Client: The target is a DUF4426 domain-containing protein: MTKHLLFSLFVLGASVLNLTYAEQKVEFNGYELHYIVLNTTELSPEIAKRYNISRSGKRAFVNLSVLKQDGENIPYAVDANVTALQRNLMGQRGDISLRTFKEGEAIYHIGDFLIFDRETIWLDIVVSIEGEEPFEFTFPQQVWRD

The starting antibody Fv is: VH: QVQLQESGPGLVKPSETLSLTCTVSGGSISDEVSLNGWIRQPPGKGLEWIGSIDGNGKTDYNPSLKSRVTISVDTSKNQFSLKMNSMTAADTAVYYCARMEFGIVYDGNGIRLKIKDYWGQGTLVTVSS VL: QSALTQPPSVSGAPGQRVAISCTGSSANIGRYNDLHWYQQLPRTAPKLLIYGNNRRASGVPDRFSGSQSGTSASLVITGLQPEDEADYFCQSFDTSLNAFVFGTGTKVTVL

Computed backbone of the complex, before any changes:
């Protein structure tokens, strides 16, 4: 069912955003990286259970998806090695352990990490696709404890 | 154009409190991707970080100074300030306020971190009886 | 605390290459710490020269380069020019001290 593959990524982004519809993407070399960061308490119990995430006001959730553009066709998920680091404004960095979940045709790279209240963090993402140069993507995210 | 200007006394008596203010123009101290802080340099010596405050109001202090240092903001004046209690002759230094702005740059096959810094001209603070 | 150690001075003739080392520990140089370099010209405030180990700040000539390996970092100036005569400081966040730390500083003299 083609609708469930795209709607799972789309619906996951929509259903986990109680406050904002904040799923974003960046395009690179004919691919797309979709990303979303939320406090884990913003996940529905269903979603948190599905991905084995403890809902905690002290932790954030990140979901990363790599899609290949296909001309006028709907982009499709591809295998990629995805790594993530978090950094605060002081320059401290920490690994984010990502787990890969394949759900039908969707491929999600999901992790959770410790946060502090009203802190701006930076996420440093590296996407490695076989036959391509690694793509580096850095973005800021304000986080809140519950 | 971002500019920083220190203000405050250049002479402080031993055991008294230093109070310095930094006025920022051309950029908001409440910017969530900025970090504002104080660094000092004794004459002819190296640099020492005192502490910082980010756009969310989070403060961090050098642990060796933390017991006597407070950094605060006045968002209406776009200013941040340093108070340092119990000054001694060892605290004689040039005091700088500084700001880091964190952004991105597009660089071939990546979107990477870019840092810009801004400094005040520095103010000499002498601790003398 | 001097968590980052640099040679007190280095010198070179115009056009030559000089290298400045910055020696630290796993708490302040490595995968989990950004290392920066600052240039301080005489009687002026410091100015960011290199950030994130190897990236030049805006307006910095390409004769300046930074690198990091293990718990050490290096600033290299090629084609040394008289205006490069300054003090140079490395800087990172030390996770065991929970503090920004500056290196001990290196005076570059152009002969």
């Amino acid at each position: 069912m083609t609708k469930h593959l795209l709607f799972s990524l789309f619906v996951l982004g929509a259903s986990v955003l109680n406050l904002t519809y904040a799923e974003q993407k960046v395009e690179f070399n004919g691919y797309e990286l979709h990303y979303i960061v939320l406090n884990t308490t913003e996940l529905s119990p269903e979603i948190a259970k599905r991905y084995n995430i403890s809902r905690s006001g002290k932790r954030a959730f990140v979901n990363l998806s790599v899609l290949k553009q296909d001309g006028e066709n709907i982009p499709y998920a591809v295998d990629a090695n995805v790594t993530a680091l978090q950094r605060n404004l002081m320059g401290q960095r920490g690994d984010i352990s990502l787990r890969t979940f394949k759900e039908g045709e969707a491929i999600y790279h999901i992790g959770d990490f410790l946060i502090f209240d009203r802190e701006t963090i930076w996420l440093d993402i590296v996407v490695s696709i076989e036959g391509e140069e690694p793509f580096e993507f850095t973005f800021p995210q304000q986080v809140w404890r519950d | 154009q971002v500019q920083l200007q220190e203000s405050g006394p250049g002479l402080v008596k031993p055991s008294e409190t230093l109070s310095l203010t930094c006025t920022v123009s051309g950029g908001s101290i409440s910017d969530e991707v900025s970090l504002n802080g104080w660094i000092r340099q004794p004459p002819g010596k190296g640099l020492e970080w005192i502490g910082s405050i980010d756009g969310n109001g989070k403060t961090d202090y050098n642990p060796s100074l933390k017991s006597r240092v407070t950094i605060s903001v006045d968002t209406s004046k776009n200013q941040f300030s340093l108070k340092m209690n119990s000054m001694t002759a060892a605290d004689t230094a040039v005091y700088y306020c500084a700001r880091m702005e964190f952004g991105i740059v597009y660089d071939g096959n990546g979107i990477r971190l870019k840092i810009k810094d801004y400094w005040g001209q520095g103010t000499l603070v002498t601790v003398s009886s | 605390q001097s968590a980052l150690t640099q040679p007190p001075s280095v010198s070179g003739a115009p056009g030559q290459r000089v290298a400045i080392s910055c020696t630290g520990s796993s708490a302040n140089i490595g995968r989990y710490n950004d290392l920066h370099w600052y240039q301080q010209l005489p009687r002026t405030a410091p100015k960011l020269l290199i950030y994130g180990n190897n990236r030049r700040a805006s307006g910095v000539p390409d004769r300046f380069s930074g690198s990091q390996s293990g718990t050490s970092a290096s600033l290299v100036i090629t084609g040394l020019q008289p205006e490069d005569e300054a003090d140079y400081f490395c800087q990172s966040f030390d996770t065991s001290l929970n503090a920004f730390v500056f290196g001990t500083g290196t005076k570059v003299t152009v002969l």

Consultant: Every structure and outcome here is a computed prediction, with no laboratory measurement behind it.

Client: Numbering each chain sequentially, round one puts asparagine in place of heavy Asp60, arginine in place of heavy Gly110 and lysine in place of light Asn98. What happens?

Consultant: Heavy Asp60 rests against target Met90, heavy Gly110 grazes target Phe135 and Glu136, and light Asn98 brushes target Gln92. The variant ranks about level, so the starting design remains the current lead. The asparagine keeps its contact, the lysine has no stable partner, and the arginine forms a salt bridge with target Glu136, without net benefit.

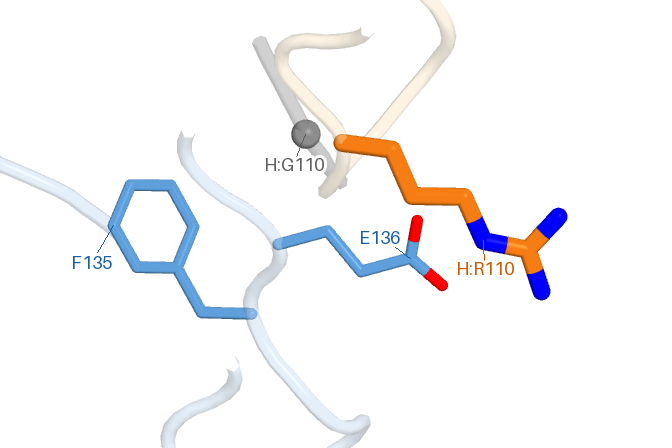
Arginine (orange) in place of heavy Gly110 (gray), with target Phe135 and Glu136 (blue). Dashes in these pictures mark polar contacts in a single prediction; the discussion ignores those that don't recur across predictions.

Client: What about phenylalanine in place of heavy Gly110, isoleucine in place of heavy Arg112 and valine in place of light Tyr32?

Consultant: Beyond the glycine's faint contacts, heavy Arg112 pairs with target Glu136, while light Tyr32 lies against and hydrogen-bonds to target Arg93 and Asp95. This set scores below the current lead. Phenylalanine meets target Glu136, but the salt bridge disappears, and valine holds only target Arg93. Losing the tyrosine's ring and hydroxyl may contribute.

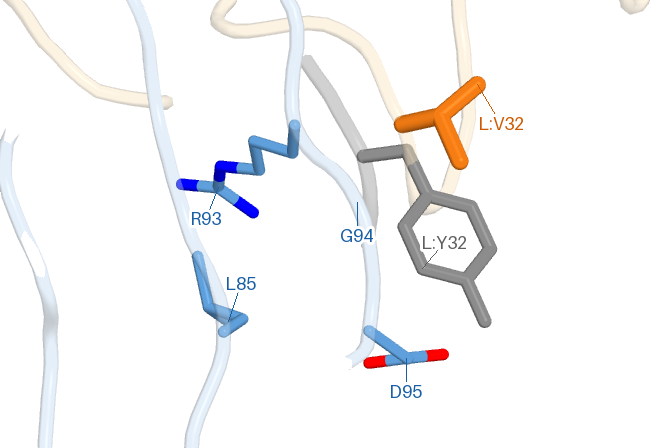
Valine in place of light Tyr32, with target Arg93 and Asp95.

Client: And isoleucine in place of heavy Glu32, with glutamine in place of heavy Ile104?

Consultant: Heavy Glu32 touches target Gln142 and bonds through its backbone to target Thr120; heavy Ile104 leans on target Trp122. The calculation favors the pair, which becomes the current lead. Those contacts persist, and glutamine adds a hydrogen bond to target Thr138's backbone, though heavy Asn56 loses one to target Arg118. The amide plausibly secures CDR-H3 against the target strand, but neither substitution is tested alone.

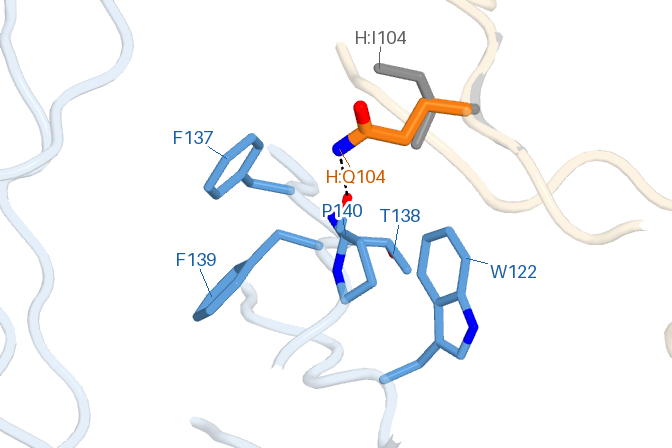
Glutamine in place of heavy Ile104, with target Trp122 and Thr138.

Client: How does lysine in place of heavy Ile111 fare, with methionine in place of light Phe100?

Consultant: Heavy Ile111 makes backbone hydrogen bonds with target Glu136 and Thr138 and touches target Phe137; light Phe100 sits against target Met90. The ranking hardly moves, and the current lead stays. All these contacts survive, and light Thr95 reaches target Gln92. Backbone pairing probably depends little on the side chain, and methionine remains hydrophobic.

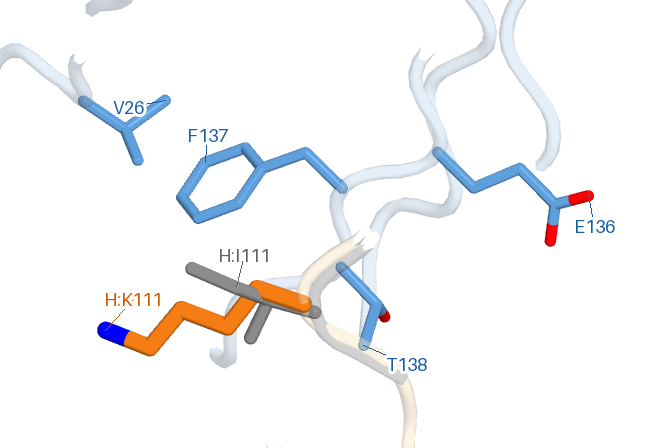
Lysine in place of heavy Ile111, with target Glu136, Phe137 and Thr138.

Client: Next come aspartate in place of heavy Asn109, leucine in place of heavy Ile111 and leucine in place of light Arg31.

Consultant: Heavy Asn109 hydrogen-bonds to target Asn29, Glu133, Pro134 and Glu136. Light Arg31 has a backbone bond to target Arg93 and a salt bridge to target Asp95. The combination is computed to be unfavorable. Both sets of bonds vanish, while heavy Leu111 keeps its pairing. The aspartate may be repelled by the target's nearby glutamates.

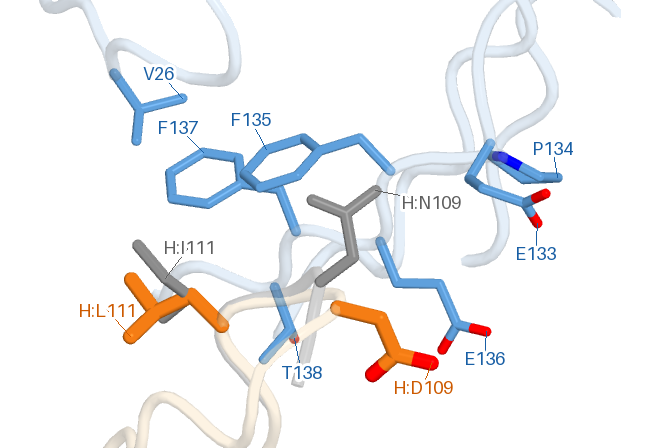
Aspartate in place of heavy Asn109 and leucine in place of heavy Ile111, with target Glu133 through Thr138.

Client: What of glycine in place of heavy Asp60 and valine in place of heavy Leu113?

Consultant: The aspartate contacts target Met90, and the leucine nestles against target Arg87 and Trp122. This round ranks worse. Glycine gives up its contact, while valine keeps both neighbours. Either smaller residue could leave the interface less well filled.

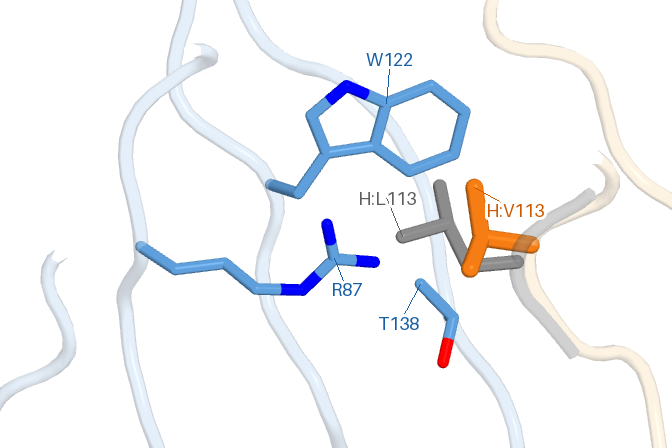
Valine in place of heavy Leu113, with target Arg87 and Trp122.

Client: And valine in place of heavy Ile111, plus tyrosine in place of heavy Arg112?

Consultant: The isoleucine pairs with the target strand, the arginine with target Glu136's charge. The result is roughly a tie, so neither is kept. Valine preserves the pairing, tyrosine lies against target Glu136, and heavy Asn109 sheds hydrogen bonds. The salt bridge looks dispensable.

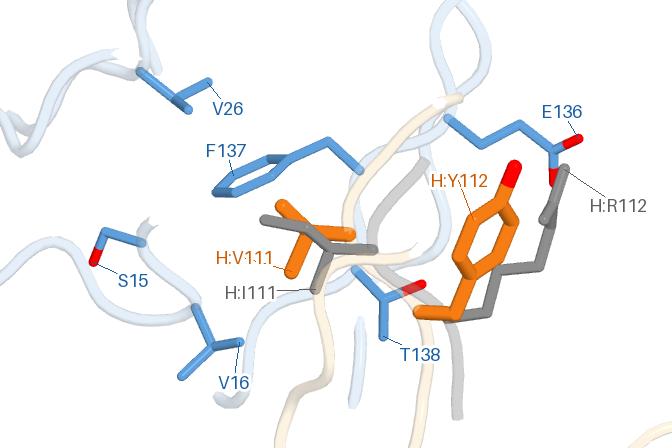
Valine in place of heavy Ile111 and tyrosine in place of heavy Arg112, with target Glu136 through Thr138.

Client: What follows from alanine in place of heavy Gly103, proline in place of light Arg31 and serine in place of light Asn33?

Consultant: The glycine skims target Trp122, the asparagine skims target Gly91 and Arg93, and the arginine bonds to target Arg93 and Asp95. The calculation is essentially indifferent, leaving the current lead unchanged. The replacements make only glancing contacts, and light Tyr32 stops resting on target Asp95. Light Arg31's bonds seem optional too.

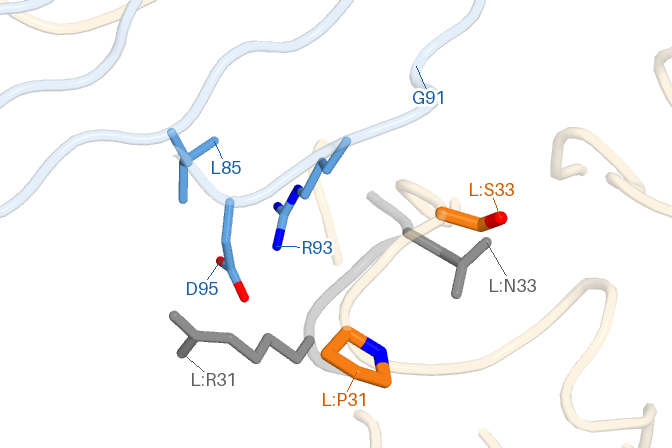
Proline in place of light Arg31 and serine in place of light Asn33, with target Gly91, Arg93 and Asp95.

Client: How about phenylalanine in place of heavy Leu35, tyrosine in place of heavy Leu113 and isoleucine in place of light Arg31?

Consultant: Heavy Leu35 touches target Met90, heavy Leu113 meets target Arg87 and Trp122, and light Arg31 pairs with target Asp95. This design scores far below the current lead. Phenylalanine shifts to target Leu89, tyrosine additionally reaches target Thr138, and the salt bridge goes. Since losing that bridge is tolerated in round eight, crowding by either ring is the likelier cause.

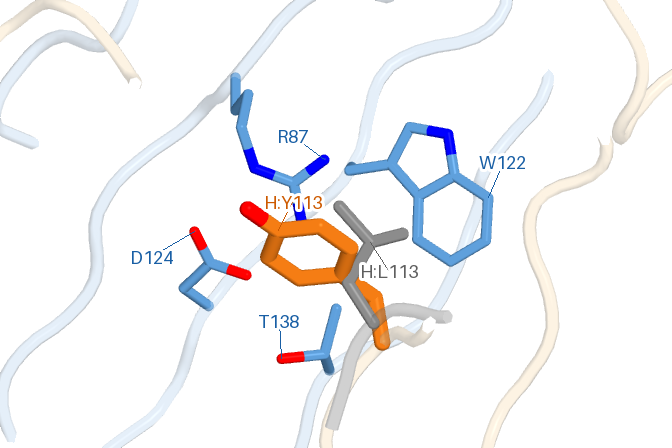
Tyrosine in place of heavy Leu113, with target Arg87, Trp122 and Thr138.

Client: And serine in place of heavy Lys58, threonine in place of heavy Leu113 and alanine in place of light Phe100?

Consultant: The lysine grazes target Glu119, the leucine adjoins target Arg87 and Trp122, and the phenylalanine meets target Met90. The set is disfavored by the calculation. Serine brushes target Arg118, threonine trades its packing for a hydrogen bond to target Arg87, and alanine scarcely reaches target Met90. Lost hydrophobic contact at either site is a reasonable explanation.

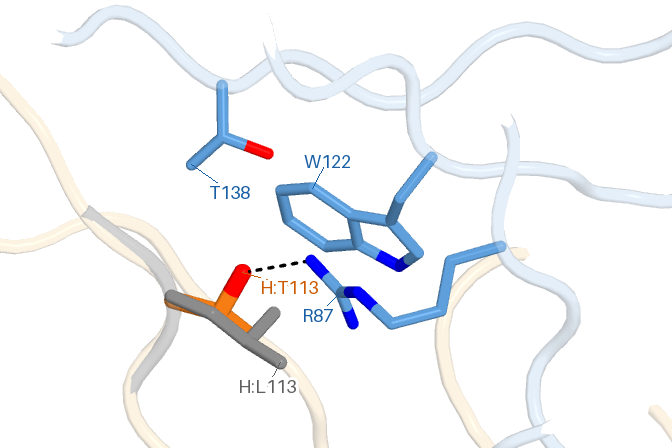
Threonine in place of heavy Leu113, with target Arg87 and Trp122.

Client: What does proline in place of heavy Ser34 do, alongside tyrosine in place of light Phe93?

Consultant: The serine just reaches target Leu89; the phenylalanine lies on target Met90 and Gln92. The substitutions rank worse. Tyrosine keeps both contacts, but proline has no lasting partner, heavy Ile32 and Asn56 lose their bonds to target Thr120, and heavy Val33 leaves target Pro140. Proline may distort CDR-H1, though the added hydroxyl could also cost something.

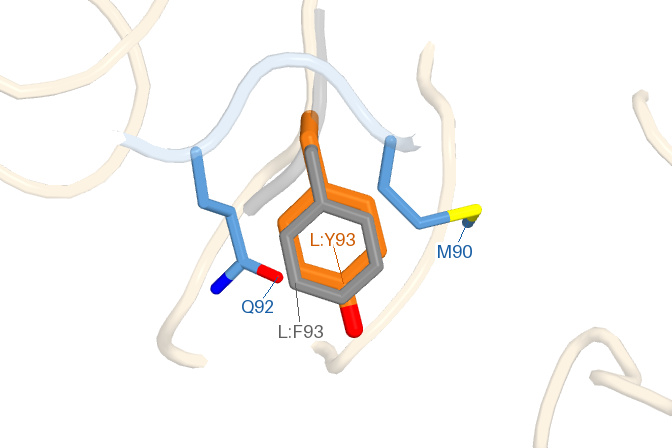
Tyrosine in place of light Phe93, with target Met90 and Gln92.

Client: Then histidine in place of heavy Asn109, with leucine in place of light Phe100?

Consultant: The asparagine has its hydrogen-bond network around target Pro134, and the phenylalanine touches target Met90. The variant scores about even and is not adopted. Histidine retains only the backbone bond with target Glu136, suggesting the rest is expendable. Leucine still reaches target Met90, apparently supplying enough hydrophobic bulk.

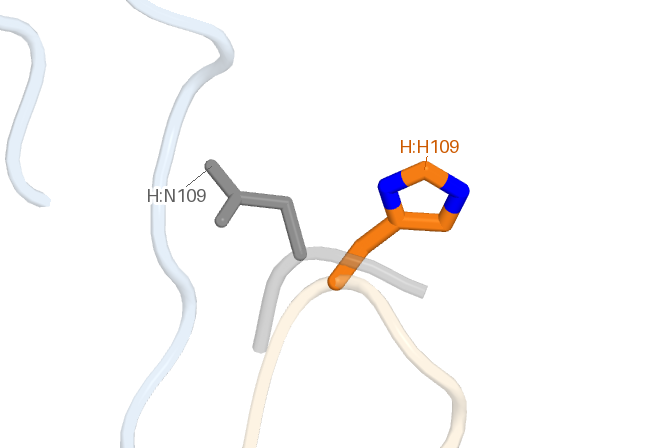
Histidine in place of heavy Asn109, with the old binder overlaid on the new pose and no target residue near enough to draw.

Client: What about asparagine in place of heavy Lys58, arginine in place of heavy Tyr106 and phenylalanine in place of heavy Asn109?

Consultant: Heavy Lys58 grazes target Glu119, heavy Tyr106 has no consistent partner, and heavy Asn109 holds that same network. This combination ranks better and becomes the current lead. Heavy Asn58 and Arg106 hydrogen-bond to the backbones of target Arg118 and Glu27, respectively. Phenylalanine keeps only the backbone bond with target Glu136, which heavy Arg112 now touches without a salt bridge. The new bonds may explain the gain, but individual credit is uncertain.

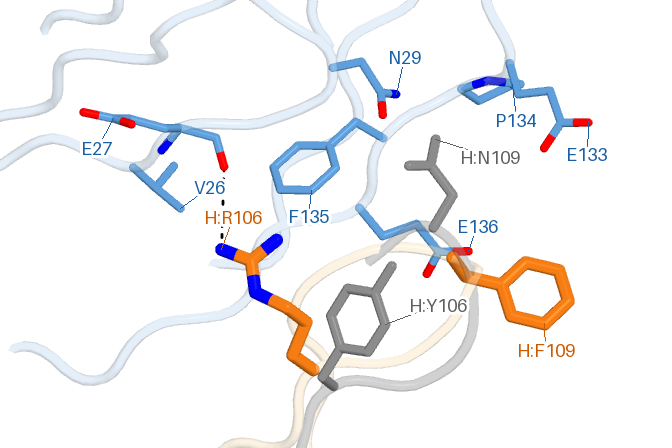
Phenylalanine in place of heavy Asn109 and arginine in place of heavy Tyr106, with target Glu27, Asn29 and Glu136.

Client: And isoleucine in place of heavy Asp54, with tryptophan in place of both heavy Asn56 and light Asp34?

Consultant: Heavy Asp54 skims target Leu89, heavy Asn56 hydrogen-bonds to target Thr120 and Gln142, and light Asp34 forms salt bridges with target Arg87 and Arg93. The set is computed to be strongly unfavorable. Heavy Trp56 lies against target Arg118, Gln142 and Trp144, and light Trp34 against target Arg93, but those polar bonds are gone. Bulk probably cannot replace matched charges and hydrogen bonds here.

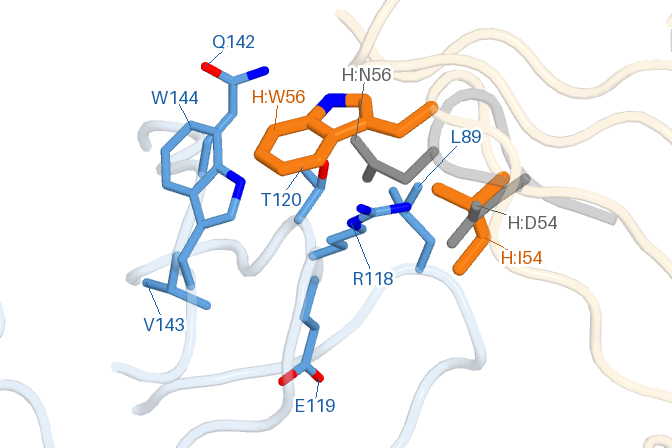
Tryptophan in place of heavy Asn56 and isoleucine in place of heavy Asp54, with target Leu89, Arg118, Thr120, Gln142 and Trp144.

Client: Which design comes out best overall?

Consultant: Round thirteen's, carrying heavy Ile32, Asn58, Gln104, Arg106 and Phe109. It ranks far better than the start, with a confidently predicted interface: VH: QVQLQESGPGLVKPSETLSLTCTVSGGSISDIVSLNGWIRQPPGKGLEWIGSIDGNGNTDYNPSLKSRVTISVDTSKNQFSLKMNSMTAADTAVYYCARMEFGQVRDGFGIRLKIKDYWGQGTLVTVSS VL: QSALTQPPSVSGAPGQRVAISCTGSSANIGRYNDLHWYQQLPRTAPKLLIYGNNRRASGVPDRFSGSQSGTSASLVITGLQPEDEADYFCQSFDTSLNAFVFGTGTKVTVL

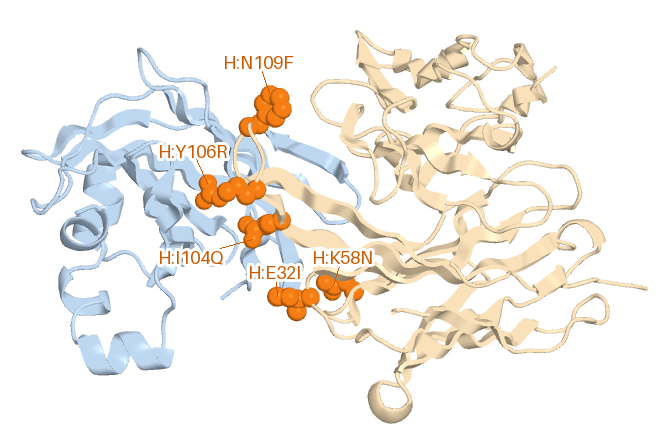
The final complex, with the target pale blue, the binder pale orange and side chains differing from the start as orange spheres.

Client: So what does this target want from a binder?

Consultant: With substitutions always grouped, the lessons are inferences. The predictions favor CDR-H3 backbone pairing along target Glu136 to Thr138, with side-chain freedom at heavy 111, and hydrogen-bond donors reaching the target backbone from heavy 58, 104 and 106. They favor leucine at heavy 113 beside target Trp122, and sizeable hydrophobic residues at light 93 and 100 around target Met90. Polar partners worth keeping are heavy Asn56 for target Thr120 and Gln142, light Tyr32 for target Asp95, and light Asp34 for target Arg87 and Arg93.

They disfavor designs with aspartate at heavy 109, proline at heavy 34, alanine at light 100, a smaller or aromatic residue at heavy 113, or hydrophobic replacements for those polar partners.